A site that sets aromatic rings beside basic side chains asks a binder to cover nonpolar surface while accommodating positive charge. The target, a bacterial cold shock domain-containing protein, presented such a site across several strands and an adjoining loop.

Target sequence: MARGTIKWFNGDKGYGFIQAENGGRDIFVHRTAVEGLGFNEVLREGELVEYTLRQTPKGPQAVDVERLQDQLL

Starting antibody Fv: VH: EVQLVESGGGLVQPGGSLRLSCAASGFTFSDYTMHWVRQAPGKGLEWVASILVIFDITSYADSVKGRFTISADTSKNTAYLQMNSLRAEDTAVYYCARDQGSIDSRDEDLNGLDYWGQGTLVTVSS VL: DIQMTQSPSSLSASVGDRVTITCRASQSIGNNLAWYQQKPGKAPKLLIYSASSLQSGVPSRFSGSRSGTDFTLTISSLQPEDFATYYCQQENGFIPILTFGQGTKVEIK

Co-folded model of the target and the binder:
């Protein structure tokens, strides 16, 4: 399990990127990987998430993404 | 065996429209990125448009944005290129190609376009 | 956007010569670079992917290397069937954007 913050998320397209807590490459996230994300809900810039990292030929991808209520500064 | 078969090329007047098809077989189509690449007579290769099929993520070259639309139909294992407002400079052989980096692969080093169709000619002329 | 500057535009060489073709990326692309061979009237054929990995079925006289943003395709001993145009190509990750170099025509004397 890894942590990061939403860098940006395009609600119309249903995808975005996570900035990892420990730095490194931005991590792709698709809305279908996010647990409990409702029909018109979007991930917000700066929102804290916990996720499983998966390496792909297209780069790192987040799966099993969980939104966390606490925000760390 | 992996196969890509383009169709839909032909002669069209400036301002006209044409739809190209790329029928794919021999692989899990939805896991791949598909590309359209064109080559004007006597010229080099020019990327046109791409689709990462499973996520419907599309990208376009600046020269075709707003005029061309790439799409895929996973029930038919077919990628499409809808070309509108065609211009003389769109005259080219159009190839479809598969990106070998499947989204489901754990091999981070797979890239490049490993399978190409034989191309379909589009001629835009009065 | 990323520019790929390929050189030379053309070259002539004899059978047996060592041939070197270069591409420079305008910014860092890691190993996200491929090389293609295209013969007249044919679709391109993938030679090298990930900067230096030889595609299955490609003769071992072809090799690729990277130094920073400079990429090199080498043919160690040119053969008559290597008459072709060669292209480099970079690609992005999940947002699929590609760029080709302008090509290098190799003529055999």
């Amino acid at each position: 399990m890894a942590r990061g913050t939403i860098k940006w998320f395009n609600g119309d397209k249903g995808y975005g990127f996570i900035q990892a807590e420990n730095g490194g490459r931005d991590i792709f996230v698709h809305r279908t990987a996010v647990e409990g994300l409702g029909f018109n809900e979007v991930l917000r810039e700066g929102e804290l998430v916990e996720y499983t990292l998966r390496q792909t030929p297209k780069g790192p991808q987040a799966v099993d993404v969980e939104r966390l209520q606490d925000q760390l500064l | 065996e992996v196969q890509l078969v383009e169709s839909g090329g032909g002669l069209v007047q400036p301002g006209g429209s044409l739809r190209l098809s790329c029928a794919a077989s021999g692989f899990t189509f939805s896991d791949y990125t598909m590309h359209w690449v064109r080559q004007a007579p006597g010229k080099g290769l020019e990327w046109v448009a791409s689709i990462l099929v499973i996520f419907d993520i599309t990208s376009y070259a600046d020269s075709v944005k707003g005029r061309f639309t790439i799409s895929a139909d996973t029930s038919k294992n077919t990628a499409y290129l809808q070309m509108n407002s065609l211009r003389a400079e769109d005259t080219a052989v159009y190839y479809c190609a598969r990106d070998q980096g499947s989204i489901d692969s754990r091999d981070e080093d797979l890239n490049g376009l490993d399978y190409w169709g034989q191309g379909t000619l589009v001629t835009v002329s009065s | 956007d990323i520019q790929m500057t390929q050189s030379p535009s053309s070259l002539s060489a004899s059978v047996g010569d060592r041939v070197t073709i270069t591409c420079r990326a305008s910014q860092s692309i890691g190993n996200n670079l491929a090389w293609y061979q295209q013969k007249p009237g044919k679709a391109p054929k993938l030679l090298i992917y990930s900067a230096s990995s030889l595609q299955s079925g490609v003769p071992s006289r072809f090799s690729g290397s990277r130094s920073g943003t400079d990429f090199t395709l080498t043919i160690s001993s040119l053969q008559p069937e290597d008459f072709a145009t060669y292209y480099c190509q970079q690609e992005n990750g999940f947002i699929p954007i590609l760029t080709f170099g302008q090509g290098t025509k190799v003529e055999i004397k």

All structures and effects on binding were computed, and none was tested experimentally. Numbering is sequential along each chain.

Initially, heavy Phe55 and Ile57 in CDR-H2, with light Phe94 and Ile95 in CDR-L3, covered the aromatic face formed by target Tyr15, Phe17, Phe28 and His30. CDR-H3 lay along the target segment from Arg54 to Lys58, where heavy Asp104 and Asp99 formed salt bridges with those two residues, respectively. Each mutant was made from the incumbent, the best design up to that point.

Heavy Ile57Phe produced far looser predicted binding than the incumbent. The isoleucine had rested against target Tyr15 and Phe28, whereas the mutant could not be placed reliably. A rigid ring may have been too bulky there.

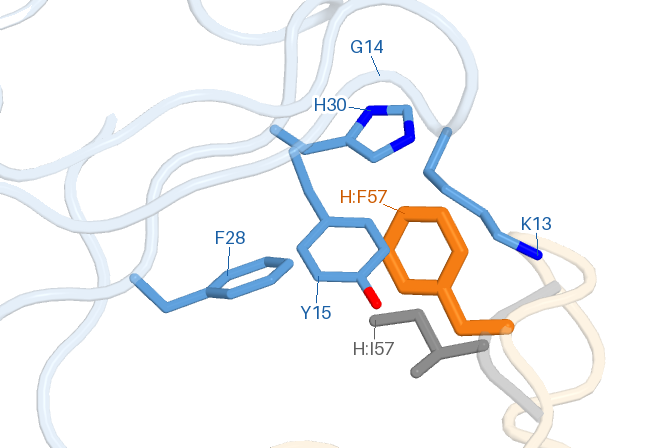
Heavy Ile57Phe, overlaid on the earlier pose near target Tyr15, Phe28 and His30, with the old side chain gray, the new one orange and target residues blue. In every panel, a dashed line is a polar contact in that particular model; the text goes by what most predictions agree on, which may be fewer bonds.

Modeled binding after heavy Asp107Gly moved sharply downward. This CDR-H3 aspartate had only grazed target Pro57, so direct contact did not explain why the mutant lacked a dependable pose. Glycine may have made the loop too flexible.

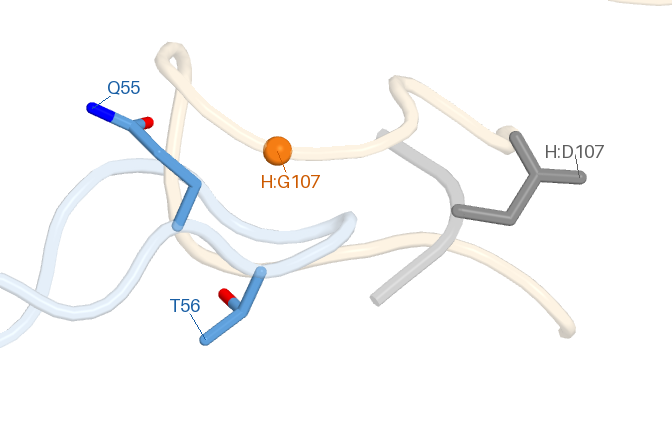
Heavy Asp107Gly, overlaid on the earlier pose beside target Gln55 and Thr56.

Heavy Thr33Asp with heavy Glu108Trp gave a much worse predicted binder. The threonine, in CDR-H1, had brushed target Lys58, and the glutamate, in CDR-H3, had packed against target Gln55. No trustworthy complex emerged, and the effects of the swaps could not be separated.

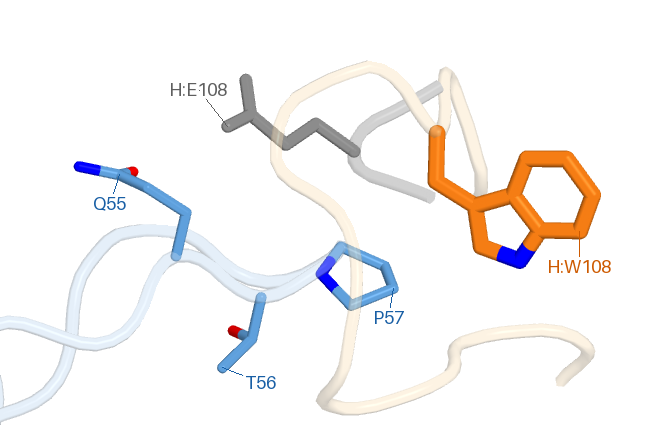
Heavy Glu108Trp with target Gln55, Thr56 and Pro57.

Against the incumbent, heavy Ile103Leu won on predicted binding and was carried forward. This CDR-H3 residue kept its backbone hydrogen bond to target Arg54, while its packing moved from target Thr56 to Lys58. Branching farther from the backbone may have helped leucine meet the lysine's hydrocarbon stem.

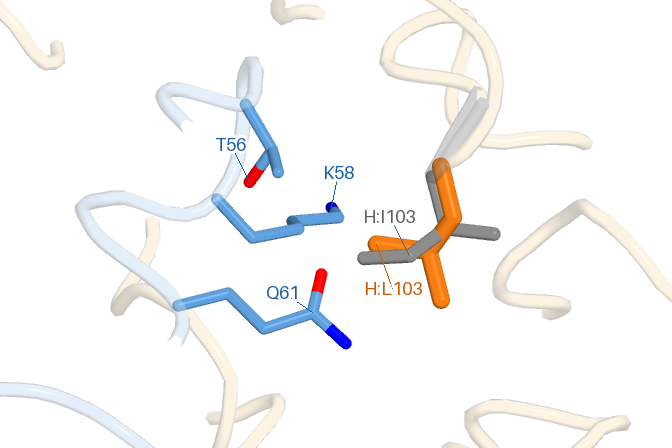
Heavy Ile103Leu with target Thr56, Lys58 and Gln61.

Heavy Gly101Leu produced much looser binding in the model. The glycine had sat in CDR-H3 just within reach of target Pro57 and Lys58, and the mutant's placement was uncertain. A large side chain may have crowded that target loop or distorted CDR-H3.

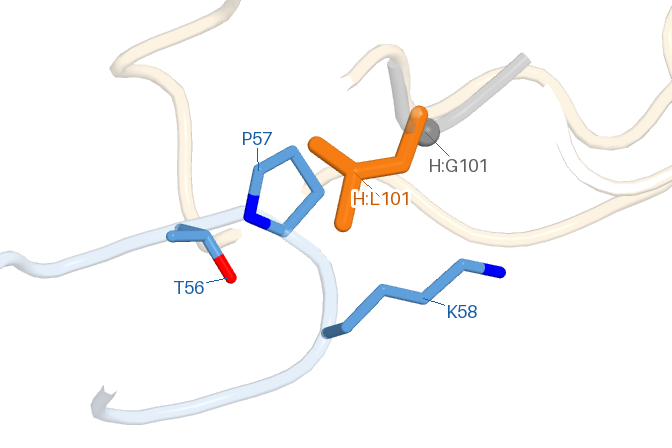
Heavy Gly101Leu, overlaid on the earlier pose beside target Thr56, Pro57 and Lys58.

After the CDR-H3 swaps heavy Arg106Gly and Leu110Tyr, computed binding moved downward. The arginine had lain against target Arg54, so its removal ended a like-charge encounter along with some packing. The tyrosine only skimmed target Pro57, where leucine had fitted closely. Lost packing or added flexibility may have outweighed any electrostatic relief.

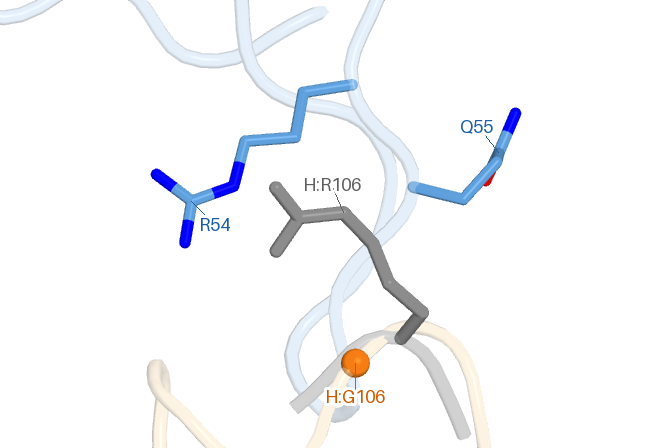
Heavy Arg106Gly with target Arg54 and Gln55.

Heavy Phe55Tyr with heavy Leu113Ile gave a better predicted binder, and both swaps were kept. The tyrosine preserved ring packing against target Phe28 and His30 and added a hydrogen bond to target Gln61. Heavy position 113, in CDR-H3, made no stable target contact before or after. The new bond was a plausible cause, although neither swap was tested alone.

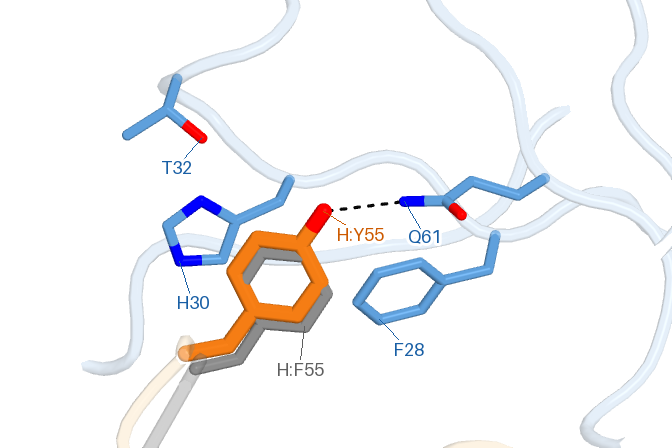
Heavy Phe55Tyr with target Phe28, His30, Thr32 and Gln61.

Against this incumbent, heavy Ser105Thr lost heavily on predicted binding. The CDR-H3 serine had nestled against target Pro57, but threonine made only glancing contact with target Gln55, Thr56 and Pro57. Its extra methyl group may have prevented a close approach.

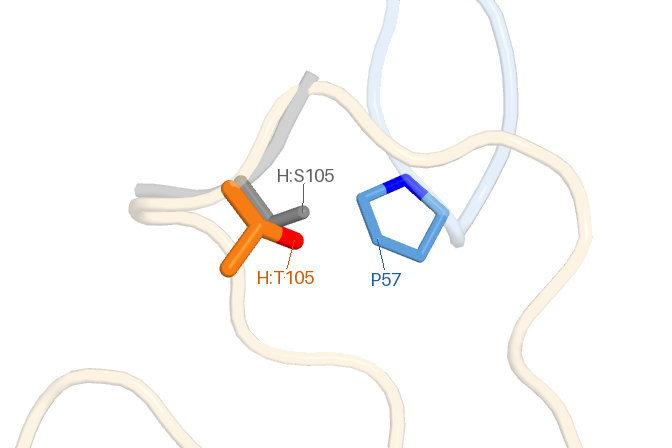
Heavy Ser105Thr with target Pro57.

Heavy Asp107Gly, repeated in the updated incumbent, again produced far looser modeled binding. Light Glu91 gained a salt bridge to target Lys58, but heavy Leu103, Glu108 and Leu110 lost their packing against target Lys58, Gln55 and Pro57, respectively. These scattered losses suggested that the aspartate held CDR-H3 in shape while scarcely meeting the target itself.

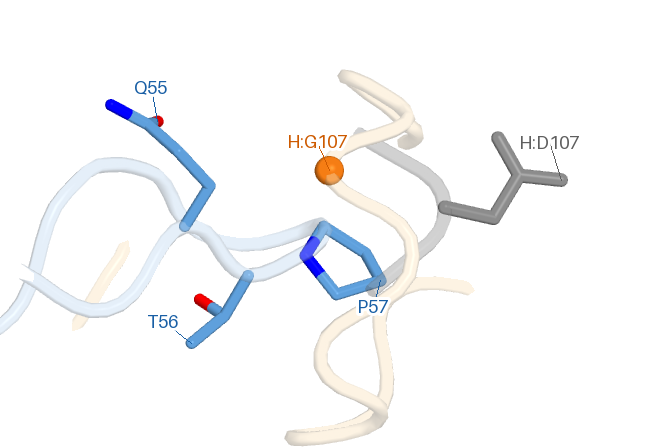
Heavy Asp107Gly with target Gln55, Thr56 and Pro57.

Per the model, binding after heavy Thr33Glu fell steeply. Glutamate turned a marginal contact with target Lys58 into packing and a salt bridge, but the antibody shifted on the target. The cost of that shift, or of confining another acid near a lysine already paired with heavy Asp99, may have exceeded the gain.

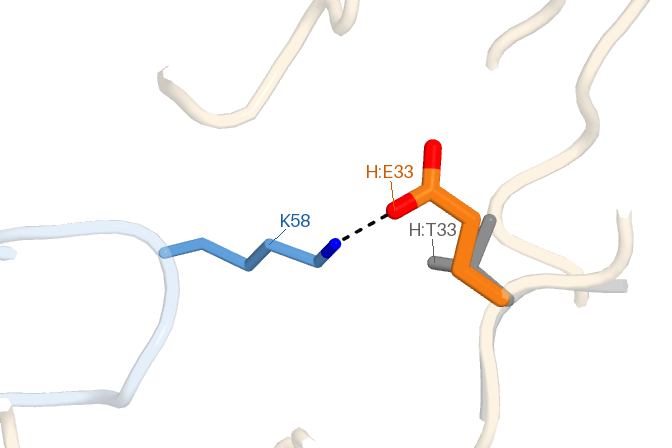
Heavy Thr33Glu with target Lys58.

Heavy Tyr55Ser made a far worse binder in the prediction. Serine still met target Phe28 but lost the packing against target His30 and the hydrogen bond to target Gln61, and the antibody adopted a different pose. A hydroxyl evidently could not substitute for the ring's surface and reach.

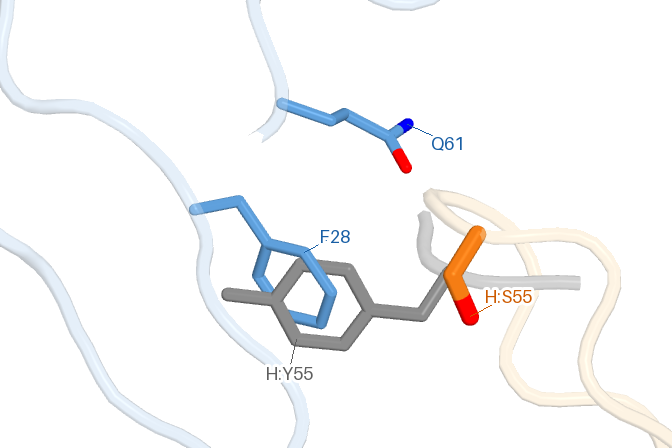
Heavy Tyr55Ser near target Phe28 and Gln61, with the old binder overlaid on the new pose.

Against the incumbent, heavy Ile57Met was predicted to lose by a wide margin. Methionine still lay against target Tyr15 and Phe28, yet the pose moved. Its flexible, unbranched chain may have seated the antibody less precisely than isoleucine did.

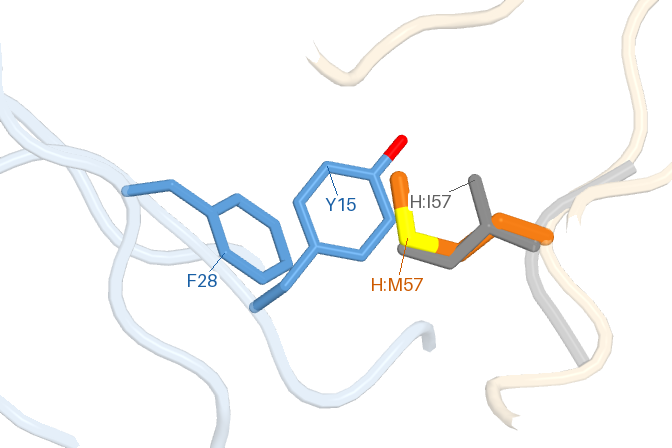
Heavy Ile57Met with target Tyr15 and Phe28.

Heavy Tyr55Thr produced much looser computed binding and left the antibody without a reliable placement. Like serine, threonine was probably too short to span target Phe28, His30 and Gln61 as tyrosine had.

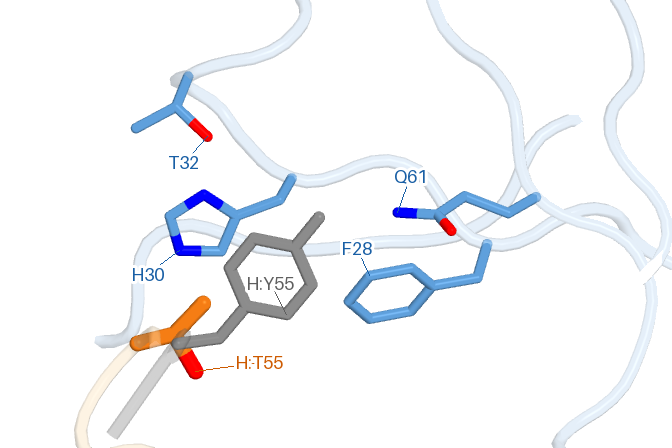
Heavy Tyr55Thr, overlaid on the earlier pose near target Phe28, His30, Thr32 and Gln61.

Modeled binding after heavy Arg106Tyr moved neither up nor down appreciably, and the incumbent stayed. By this stage the arginine only brushed target Arg54 and Gln55, and tyrosine found no lasting contact, so little changed at the interface.

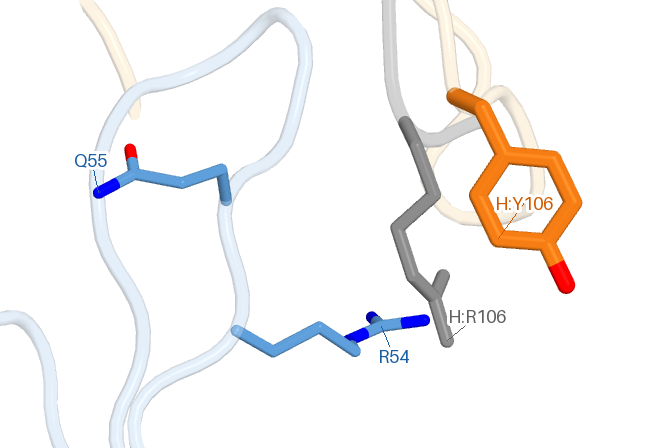
Heavy Arg106Tyr with target Arg54 and Gln55.

Heavy Arg106Asp gave a better predicted binder, which became the incumbent. Aspartate merely grazed target Gln55 and Thr56, so direct contacts did not account for the gain. Because neutral tyrosine had tied, the negative charge may have helped through longer-range attraction to this basic part of the target.

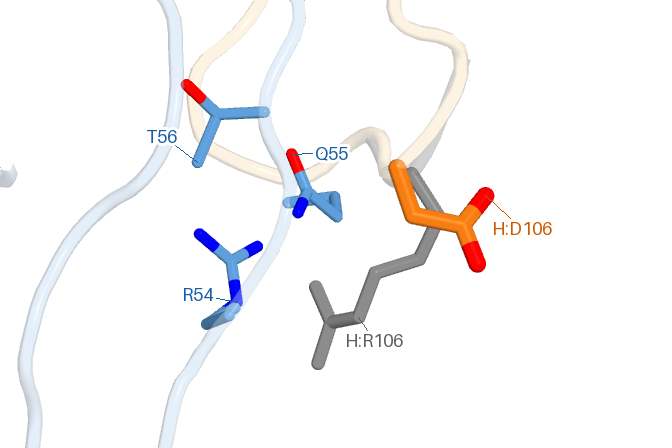
Heavy Arg106Asp with target Arg54, Gln55 and Thr56.

Against that incumbent, heavy Gly101Ala with heavy Glu108Asp lost badly on modeled binding. Alanine packed against target Pro57 and Lys58, and heavy Thr33 gained a hydrogen bond to that lysine, but the shorter aspartate gave up close contact with target Gln55. Either loop strain from alanine or the loss of reach could have been responsible.

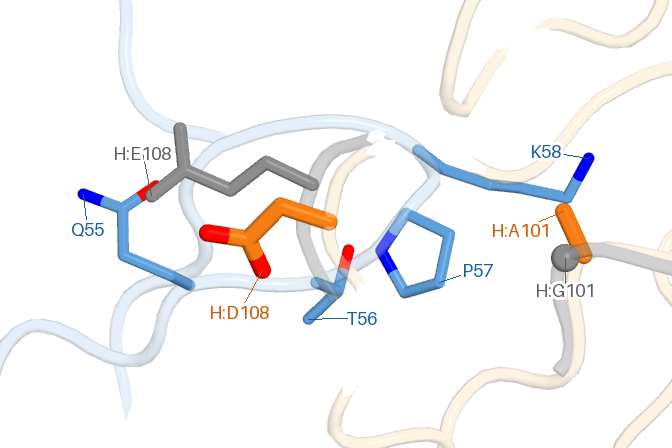
Heavy Glu108Asp and Gly101Ala with target Gln55, Thr56, Pro57 and Lys58.

Heavy Ile57Leu with heavy Leu110Asn produced far looser predicted binding. The new leucine retained contact with target Tyr15 and Phe28, while asparagine hardly reached target Pro57. Losing nonpolar cover on the proline was a plausible cause, but altered branching at heavy position 57 could also have contributed.

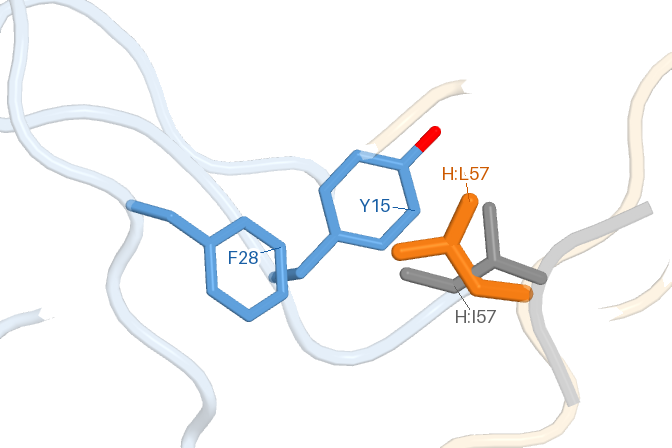
Heavy Ile57Leu with target Tyr15 and Phe28.

The best design overall carried heavy Phe55Tyr, Ile103Leu, Arg106Asp and Leu113Ile. It was predicted to bind far better than the starting antibody, and its interface was modeled with confidence.

Final sequence: VH: EVQLVESGGGLVQPGGSLRLSCAASGFTFSDYTMHWVRQAPGKGLEWVASILVIYDITSYADSVKGRFTISADTSKNTAYLQMNSLRAEDTAVYYCARDQGSLDSDDEDLNGIDYWGQGTLVTVSS VL: DIQMTQSPSSLSASVGDRVTITCRASQSIGNNLAWYQQKPGKAPKLLIYSASSLQSGVPSRFSGSRSGTDFTLTISSLQPEDFATYYCQQENGFIPILTFGQGTKVEIK

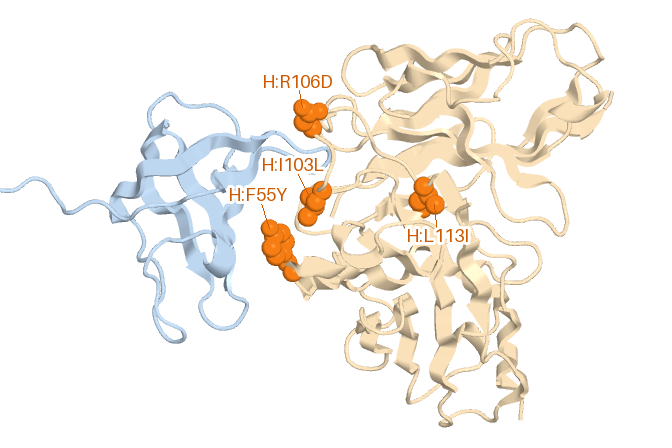
The final complex, with the target pale blue, the antibody pale orange and side chains that differ from the start as orange spheres.

On the target's aromatic face, the predictions favored a ring able to hydrogen bond at heavy position 55, where tyrosine engaged target Phe28, His30 and Gln61, and a compact, branched isoleucine at heavy position 57 against target Tyr15 and Phe28. Light Phe94 and Ile95, which were never varied, completed the nonpolar cover.

Along the basic segment, the favored arrangement placed heavy Leu103 and the unvaried heavy Asp99 on target Lys58, the long heavy Glu108 on target Gln55, and the small heavy Ser105 and aliphatic heavy Leu110 on target Pro57. It also kept heavy Gly101 and had aspartates at heavy positions 106 and 107, despite their sparse contacts. Support for heavy Glu108 and Leu110 came only from paired swaps.

Within the heavy chain, the predictions disfavored small polar residues at 55, phenylalanine or methionine at 57, added bulk at 101 or 105, glycine at 107 and an acid at 33. They favored preserving the packing and the pose over gaining another salt bridge to target Lys58.